Biochemist: The target is a DUF4111 domain-containing protein from Clostridium sp. JN-9, possibly just one domain of it: MVTIDNATYIILNLCRVLAYVQDGLVLSKKEGGEWGLKNIHRKYQGLIKEALVCYTSDQNMIPNASLAVEYCKYMKNNIGL

The starting nanobody, numbered sequentially, is: QVQLQESGGGLVEAGGSLRLSCLGSGLSFSLMSMGWFRQAPGKEREFVASIISTGDVTNYADSVKGRFTISRDNAKNTVYLQMSSLKPEDTAVYYCAGARSKSSTVWGQGTQVTVSS

A model of the two together, with the target as the first chain:
């Protein structure tokens, strides 16, 4: 479940996992978010950007929960889960 | 300790506009991500919009994109929701919310918005 306490980490970690599965890249959370902004479907760019900025500025994001759920399903499908 | 109070709700005709305000009190307002949620009778509370502490990153629910604008004025400890092109389905109690790292979410008491057809 995506909550205020975990949204930033879930969003960025899915970027990291996809980057590893697709390209063999071992990325930090910050690098994962940056990779995601270049590589993930445009509709999720705002969500990823918000997560990245909140992570790097040490604040919790207030997630768009329905978009975050859709993003998680999209990412798991592309990862092969 | 932060407290939030919404204002600006009321009755408005469809197609109209309304501006909600959320006044924060306490020392950490400028450090918080802020957001608006709404809850219509018989429905779950839903995300409307969010804005990070510095004000330069925002996010919106699809149902309000292009019609609603979130903004903040940290000098006044206030977050705004400018609502335009209002529809009857926007009728709800609107709640302001705030969060920062390792803090629990703070909620306001809510302000009623009613959009008549």
């Amino acid at each position: 479940m995506v909550t205020i306490d975990n949204a930033t980490y879930i969003i960025l970690n899915l970027c990291r996992v996809l980057a590893y599965v697709q390209d063999g890249l071992v990325l930090s959370k910050k690098e994962g978010g940056e990779w995601g902004l270049k590589n993930i479907h445009r509709k999720y760019q705002g969500l990823i950007k918000e997560a990245l900025v909140c992570y790097t500025s040490d604040q919790n994001m207030i997630p768009n929960a329905s978009l975050a759920v859709e993003y998680c399903k999209y990412m798991k499908n592309n990862i092969g889960l | 300790q932060v407290q939030l109070q919404e204002s600006g709700g009321g009755l408005v005709e469809a197609g109209g506009s309304l501006r909600l305000s959320c006044l924060g009190s306490g020392l950490s307002f400028s450090l918080m991500s802020m957001g608006w949620f709404r809850q219509a009778p018989g429905k779950e509370r839903e995300f409307v919009a969010s804005i990070i502490s510095t004000g330069d990153v925002t996010n919106y629910a699809d149902s309000v994109k292009g019609r609603f604008t979130i903004s903040r004025d940290n000098a006044k400890n206030t977050v705004y929701l400018q609502m335009s092109s209002l529809k009857p389905e926007d009728t709800a109690v609107y709640y302001c919310a705030g969060a920062r790292s390792k803090s629990s979410t703070v909620w306001g008491q809510g302000t009623q918005v009613t959009v008549s057809s």

How does it sit?

Structural biologist: The structures and all changes in binding are predictions, not measurements. The binder's F37, F47, S50 and A99 gather around I62 in a target loop, while its S33, S53 and R100 hydrogen-bond to the loop's Q59 and N60. On the neighbouring target helix, E50 hydrogen-bonds to the binder's S50 and N59, and V53 meets its I52 and V57.

Biochemist: The binder's L31, in CDR1, only grazes target Q59. Does L31→R strengthen binding?

Structural biologist: Yes, much stronger binding is predicted, and this becomes the baseline. Arginine also only grazes Q59, so the contacts don't explain the gain.

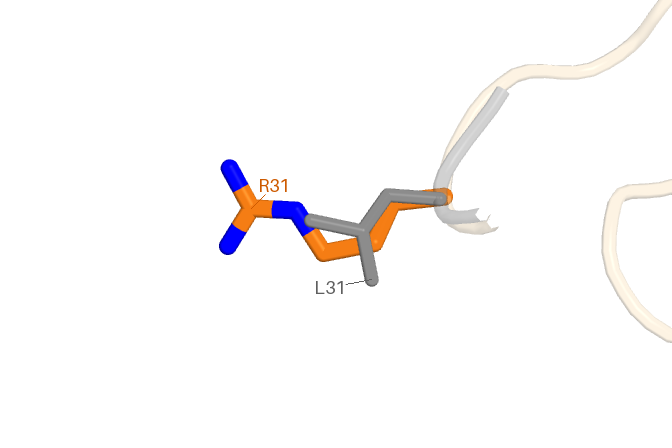
L31→R, with the old side chain gray and the new orange; target residues, blue in these close-ups, are too distant to appear here. Each close-up shows one of several predicted models, with close polar atoms joined by dashes; a bond that most other predictions lack is treated as absent in the text.

Biochemist: The binder's S33 contacts target Q59, N60 and I62, while its S101, in CDR3, brushes N60. Is the design improved by S33→T/S101→R?

Structural biologist: It appears so, and both carry forward. T33 keeps serine's hydrogen bonds and adds packing on target M61, while R101 forms a salt bridge with target D58. Either could be responsible.

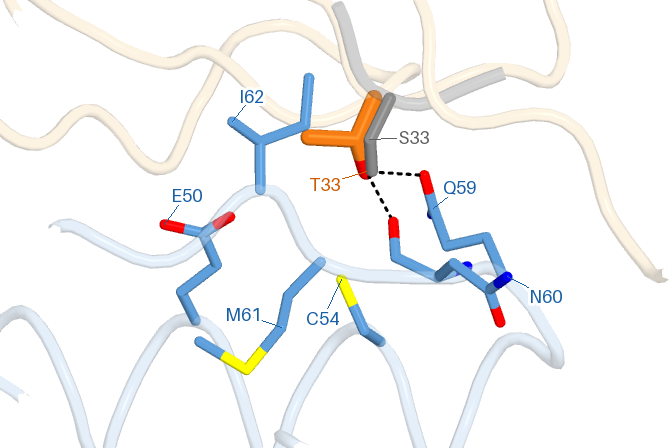
S33→T beside target Q59, N60, M61 and I62.

Biochemist: What happens to binding in the R101→D variant, which replaces that salt-bridging arginine?

Structural biologist: It likely stays put, so R101 remains. Aspartate loses the bridge and barely reaches target N60. The bridge seems dispensable, hinting that T33 supplied the previous gain.

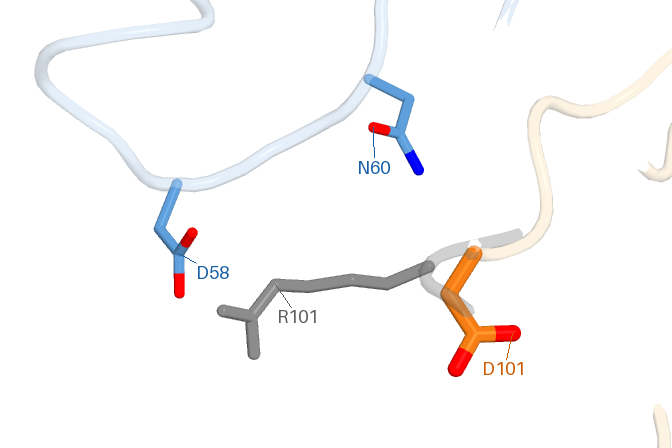
R101→D with target D58 and N60.

Biochemist: The binder's R100 hydrogen-bonds to target N60 through its backbone. Does R100→L beat the baseline?

Structural biologist: No, predicted binding matches it, and R100 stays. Leucine merely brushes N60, so that hydrogen bond may contribute little.

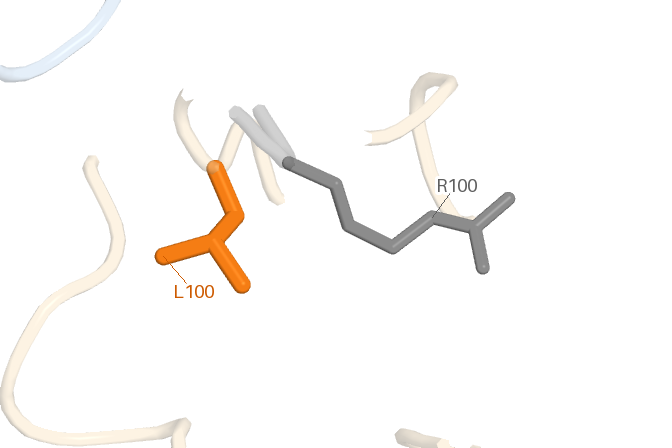
R100→L, with no target residue near enough to draw.

Biochemist: The binder's G98, in CDR3, hardly touches target I62. Is G98→N an improvement?

Structural biologist: It appears not; modelled binding worsens. Asparagine gains no contacts, which leaves the loss unexplained, though the loop may need glycine's flexibility.

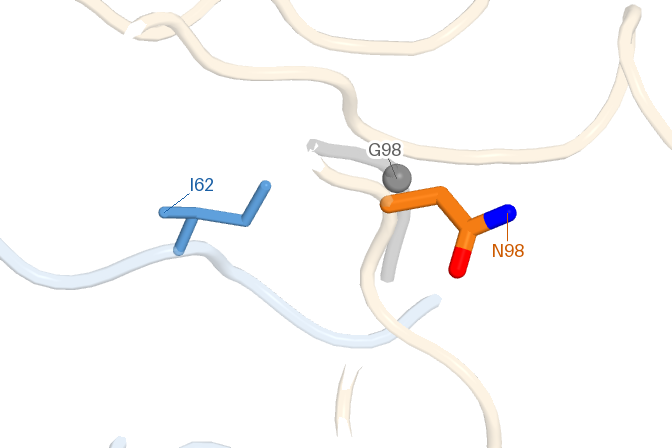
G98→N near target I62.

Biochemist: In CDR1, R31 grazes target Q59 and G35 grazes target I62. What happens with R31→K/G35→T?

Structural biologist: Binding likely drops sharply, and no reliable bound arrangement emerges. Threonine might crowd I62, but the lysine's effect can't be separated.

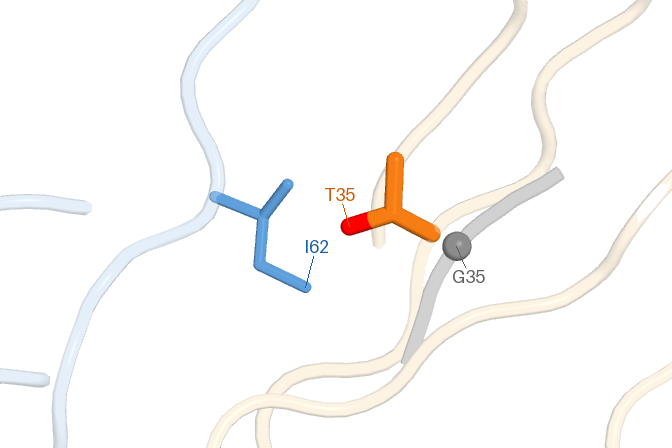
G35→T near target I62.

Biochemist: The binder's I52, in CDR2, rests against target V53. Does I52→V bind more strongly than the baseline?

Structural biologist: Yes, by prediction, and it is kept. Valine, one carbon smaller, packs against both V53 and E50, perhaps fitting the target helix more snugly.

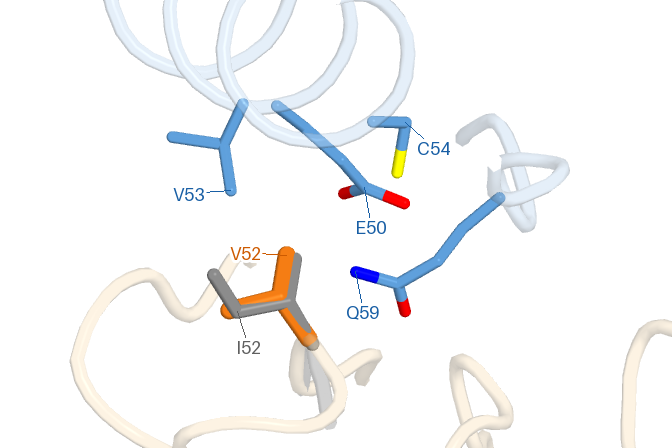
I52→V with target E50, V53, C54 and Q59.

Biochemist: The binder's M32 skims target Q59, and its T54 has no lasting contact. Does M32→A/T54→S improve things?

Structural biologist: It appears so, and both join the baseline. The A32 backbone hydrogen-bonds to Q59, while S54 still makes no consistent contact. That bond may help, but neither substitution is tested alone.

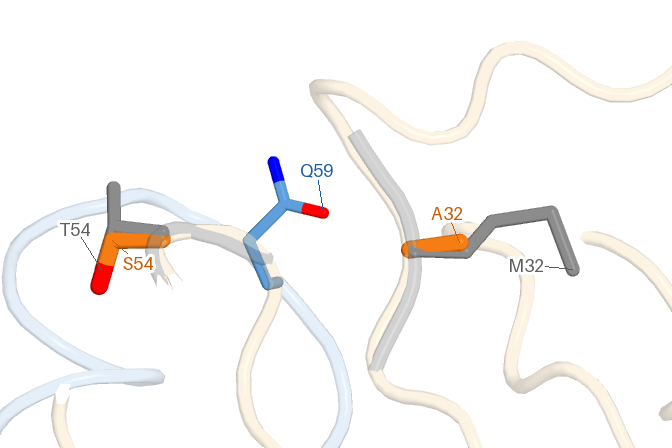
M32→A/T54→S with target Q59.

Biochemist: The binder's D56, in CDR2, has no regular partner on the target. What happens to binding with D56→S?

Structural biologist: It likely holds level, so D56 stays. Serine only brushes target V53, suggesting a peripheral position where the charge matters little.

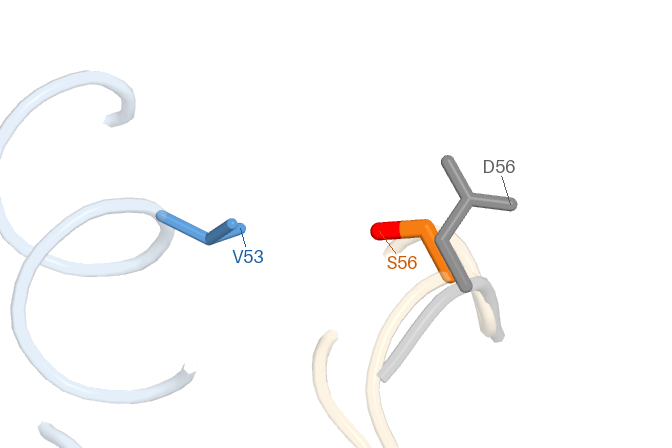
D56→S near target V53.

Biochemist: The binder's T33 hydrogen-bonds to the backbone of target N60 and packs against M61 and I62. Does T33→Y strengthen binding?

Structural biologist: No, predicted binding weakens greatly. Tyrosine reaches target E50 and C54 and hydrogen-bonds to E50 and the I62 backbone, but the binder's F47 and S50 lose their packing on I62. The ring probably disrupts the fit around that residue.

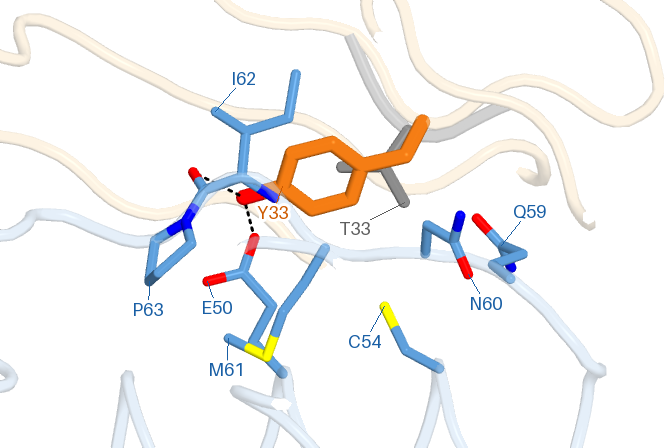
T33→Y among target E50, C54, N60, M61 and I62.

Biochemist: The binder's A99, in CDR3, lies against target N60 and I62. Is the design improved by A99→F?

Structural biologist: It appears not; binding is predicted to be far worse, with no dependable placement of the binder. A phenyl ring probably cannot fit where a methyl group sits.

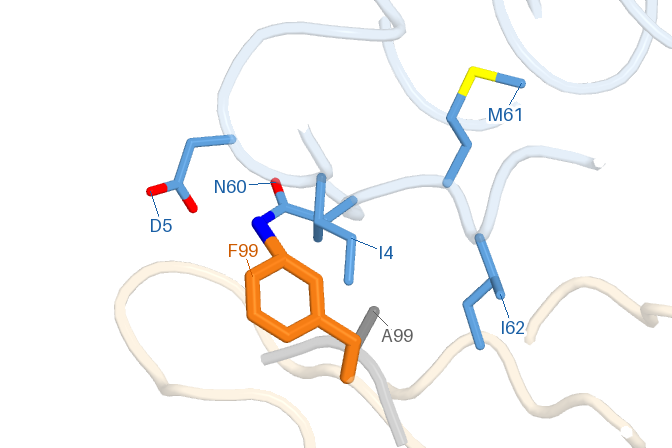
A99→F with target I4, N60, M61 and I62.

Biochemist: Back to the binder's G35, at the edge of target I62. What happens in the G35→H variant?

Structural biologist: Binding likely falls steeply. Histidine packs on I62 and hydrogen-bonds to its backbone, but the binder's T33 loses its packing on target M61 and I62. As the threonine variant hinted, there may be little room for a side chain here.

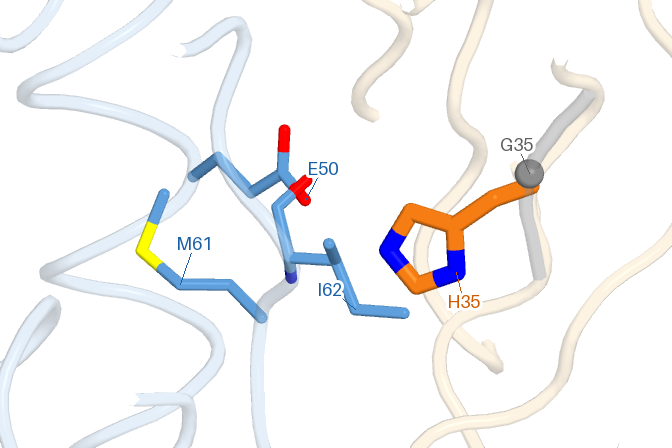
G35→H with target E50, M61 and I62.

Biochemist: The binder's T33 and R100 both hydrogen-bond to target N60, and T33 also packs on M61 and I62. Does T33→N/R100→Y outdo the baseline?

Structural biologist: No, modelled binding is far weaker. N33 keeps the hydrogen bond but loses the packing, Y100 makes no stable contact, and the binder's S50 and V52 let go of target E50. Position 100 tolerated leucine, so I suspect N33, though tyrosine could contribute.

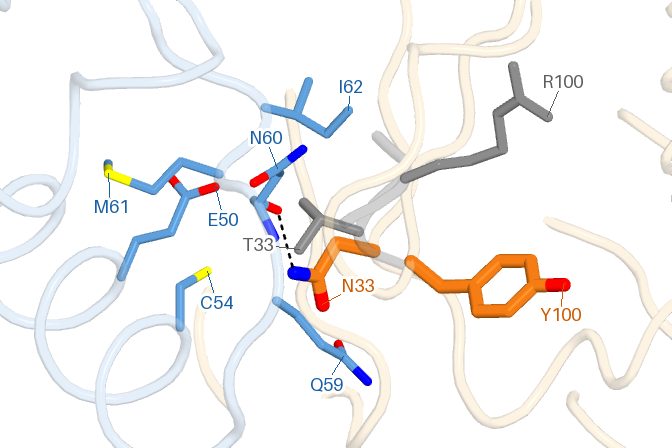
T33→N/R100→Y with target E50, N60, M61 and I62.

Biochemist: The binder's M34, in CDR1, scarcely touches target I62. Is M34→W an improvement?

Structural biologist: It appears not; computed binding worsens. Tryptophan touches I62 just as little, so the contacts offer no reason. This position usually faces a nanobody's core, where bulk could distort the fold.

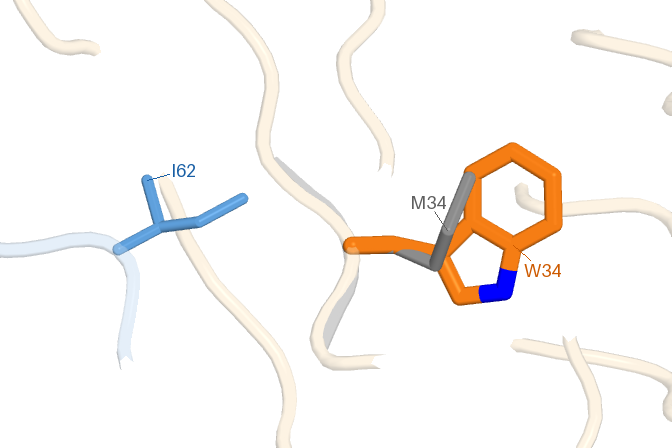
M34→W near target I62.

Biochemist: The binder's S103, in CDR3, has no persistent target contact. What happens to binding with S103→R?

Structural biologist: It likely goes up, and R103 enters the baseline. Arginine finds no persistent partner either, so the contacts leave this gain unexplained.

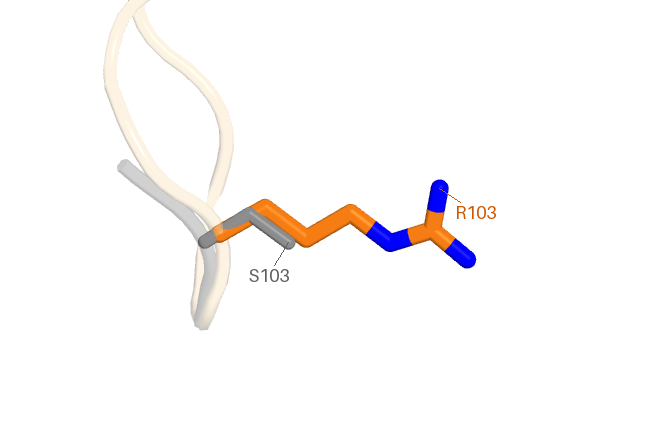
S103→R, with no target residue close enough to show.

Biochemist: The binder's A99 packs on target N60 and I62, and its R101 touches Q59 and bridges to D58. Does A99→I/R101→T give stronger binding?

Structural biologist: No, much weaker binding is expected. I99 adds target I4, but the binder's T105 loses I4, its R100 loses the bond to N60, and T101 forms no bridge. Losing that bridge was harmless earlier, so crowding at 99 seems the likelier cause.

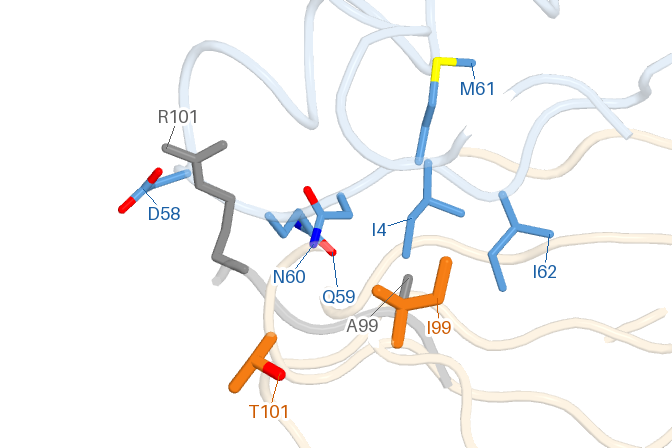
A99→I/R101→T with target I4, D58, N60 and I62.

Biochemist: The binder's N59, in CDR2, hydrogen-bonds to target E50 and the G46 backbone, while its R101 pairs with target D58. Is the design improved by N59→Q/R101→K?

Structural biologist: It appears not; predicted binding worsens. Lysine preserves arginine's contacts. Glutamine keeps the E50 bond and reaches target L47 but loses the G46 bond, so its extra length may be the problem.

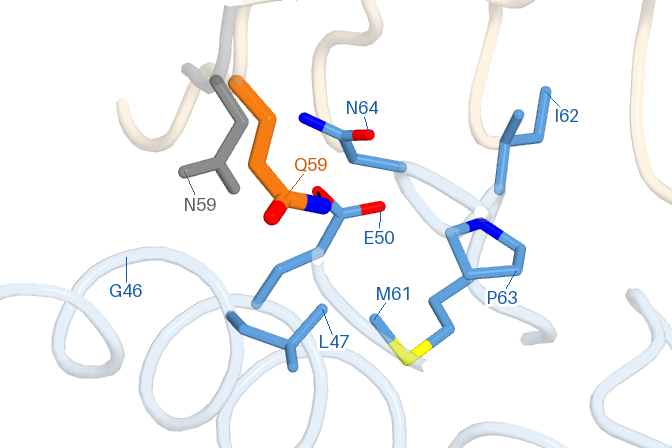
The binder's N59→Q with target G46, L47 and E50.

Biochemist: In CDR3, R100 bonds through its backbone to target N60, and T105 leans on target I4. What happens with R100→S/T105→W?

Structural biologist: Binding likely drops a long way. S100 keeps the backbone bond, and W105 spreads across target I4, I62 and P63. However, the binder's T33, V52 and R101 lose packing on target M61, E50 and D58, respectively. Tryptophan may shift the whole binder, though its effect isn't isolated.

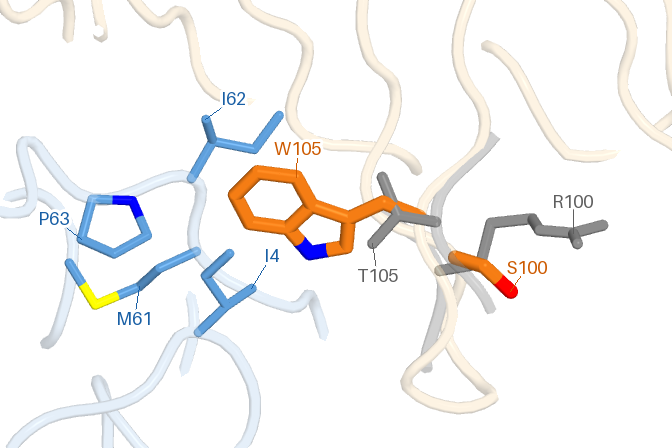
R100→S/T105→W with target I4, M61, I62 and P63.

Biochemist: Which design comes out best?

Structural biologist: The one carrying L31→R/M32→A/S33→T/I52→V/T54→S/S101→R/S103→R, with a confidently modelled interface and far stronger predicted binding than the start: QVQLQESGGGLVEAGGSLRLSCLGSGLSFSRATMGWFRQAPGKEREFVASIVSSGDVTNYADSVKGRFTISRDNAKNTVYLQMSSLKPEDTAVYYCAGARRKRSTVWGQGTQVTVSS

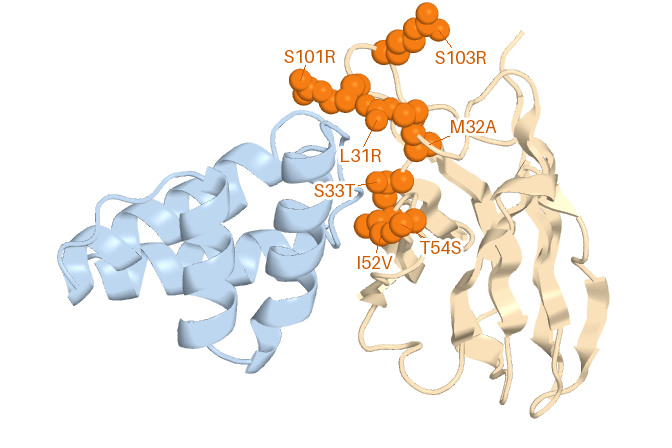
The final complex, with the target pale blue, the binder pale orange and the substituted side chains as orange spheres.

Biochemist: So what does this target want from a binder?

Structural biologist: The predictions favor a close fit around target I62, supplied by the binder's aromatic F37 and F47 and its small T33, S50 and A99, with glycine retained at 35 and 98. Along the target helix, they favor the binder's short polar S50 and N59 hydrogen-bonding to E50, with its V52 and V57 packing alongside. The binder's S53 and T33 hydrogen-bond to target Q59 and N60, and its T105 covers target I4.

Arginine is also favored at binder positions 31 and 103 for unclear reasons, although R31 reaches the backbone of target S57 in the final model. Positions 56, 100 and 101 each tolerate a substitution. The main thing to avoid is bulk near target I62: every variant enlarging binder residue 34, 35, 98, 99 or 105, or going beyond threonine at 33, is predicted to bind worse, even when the new side chain makes more contacts.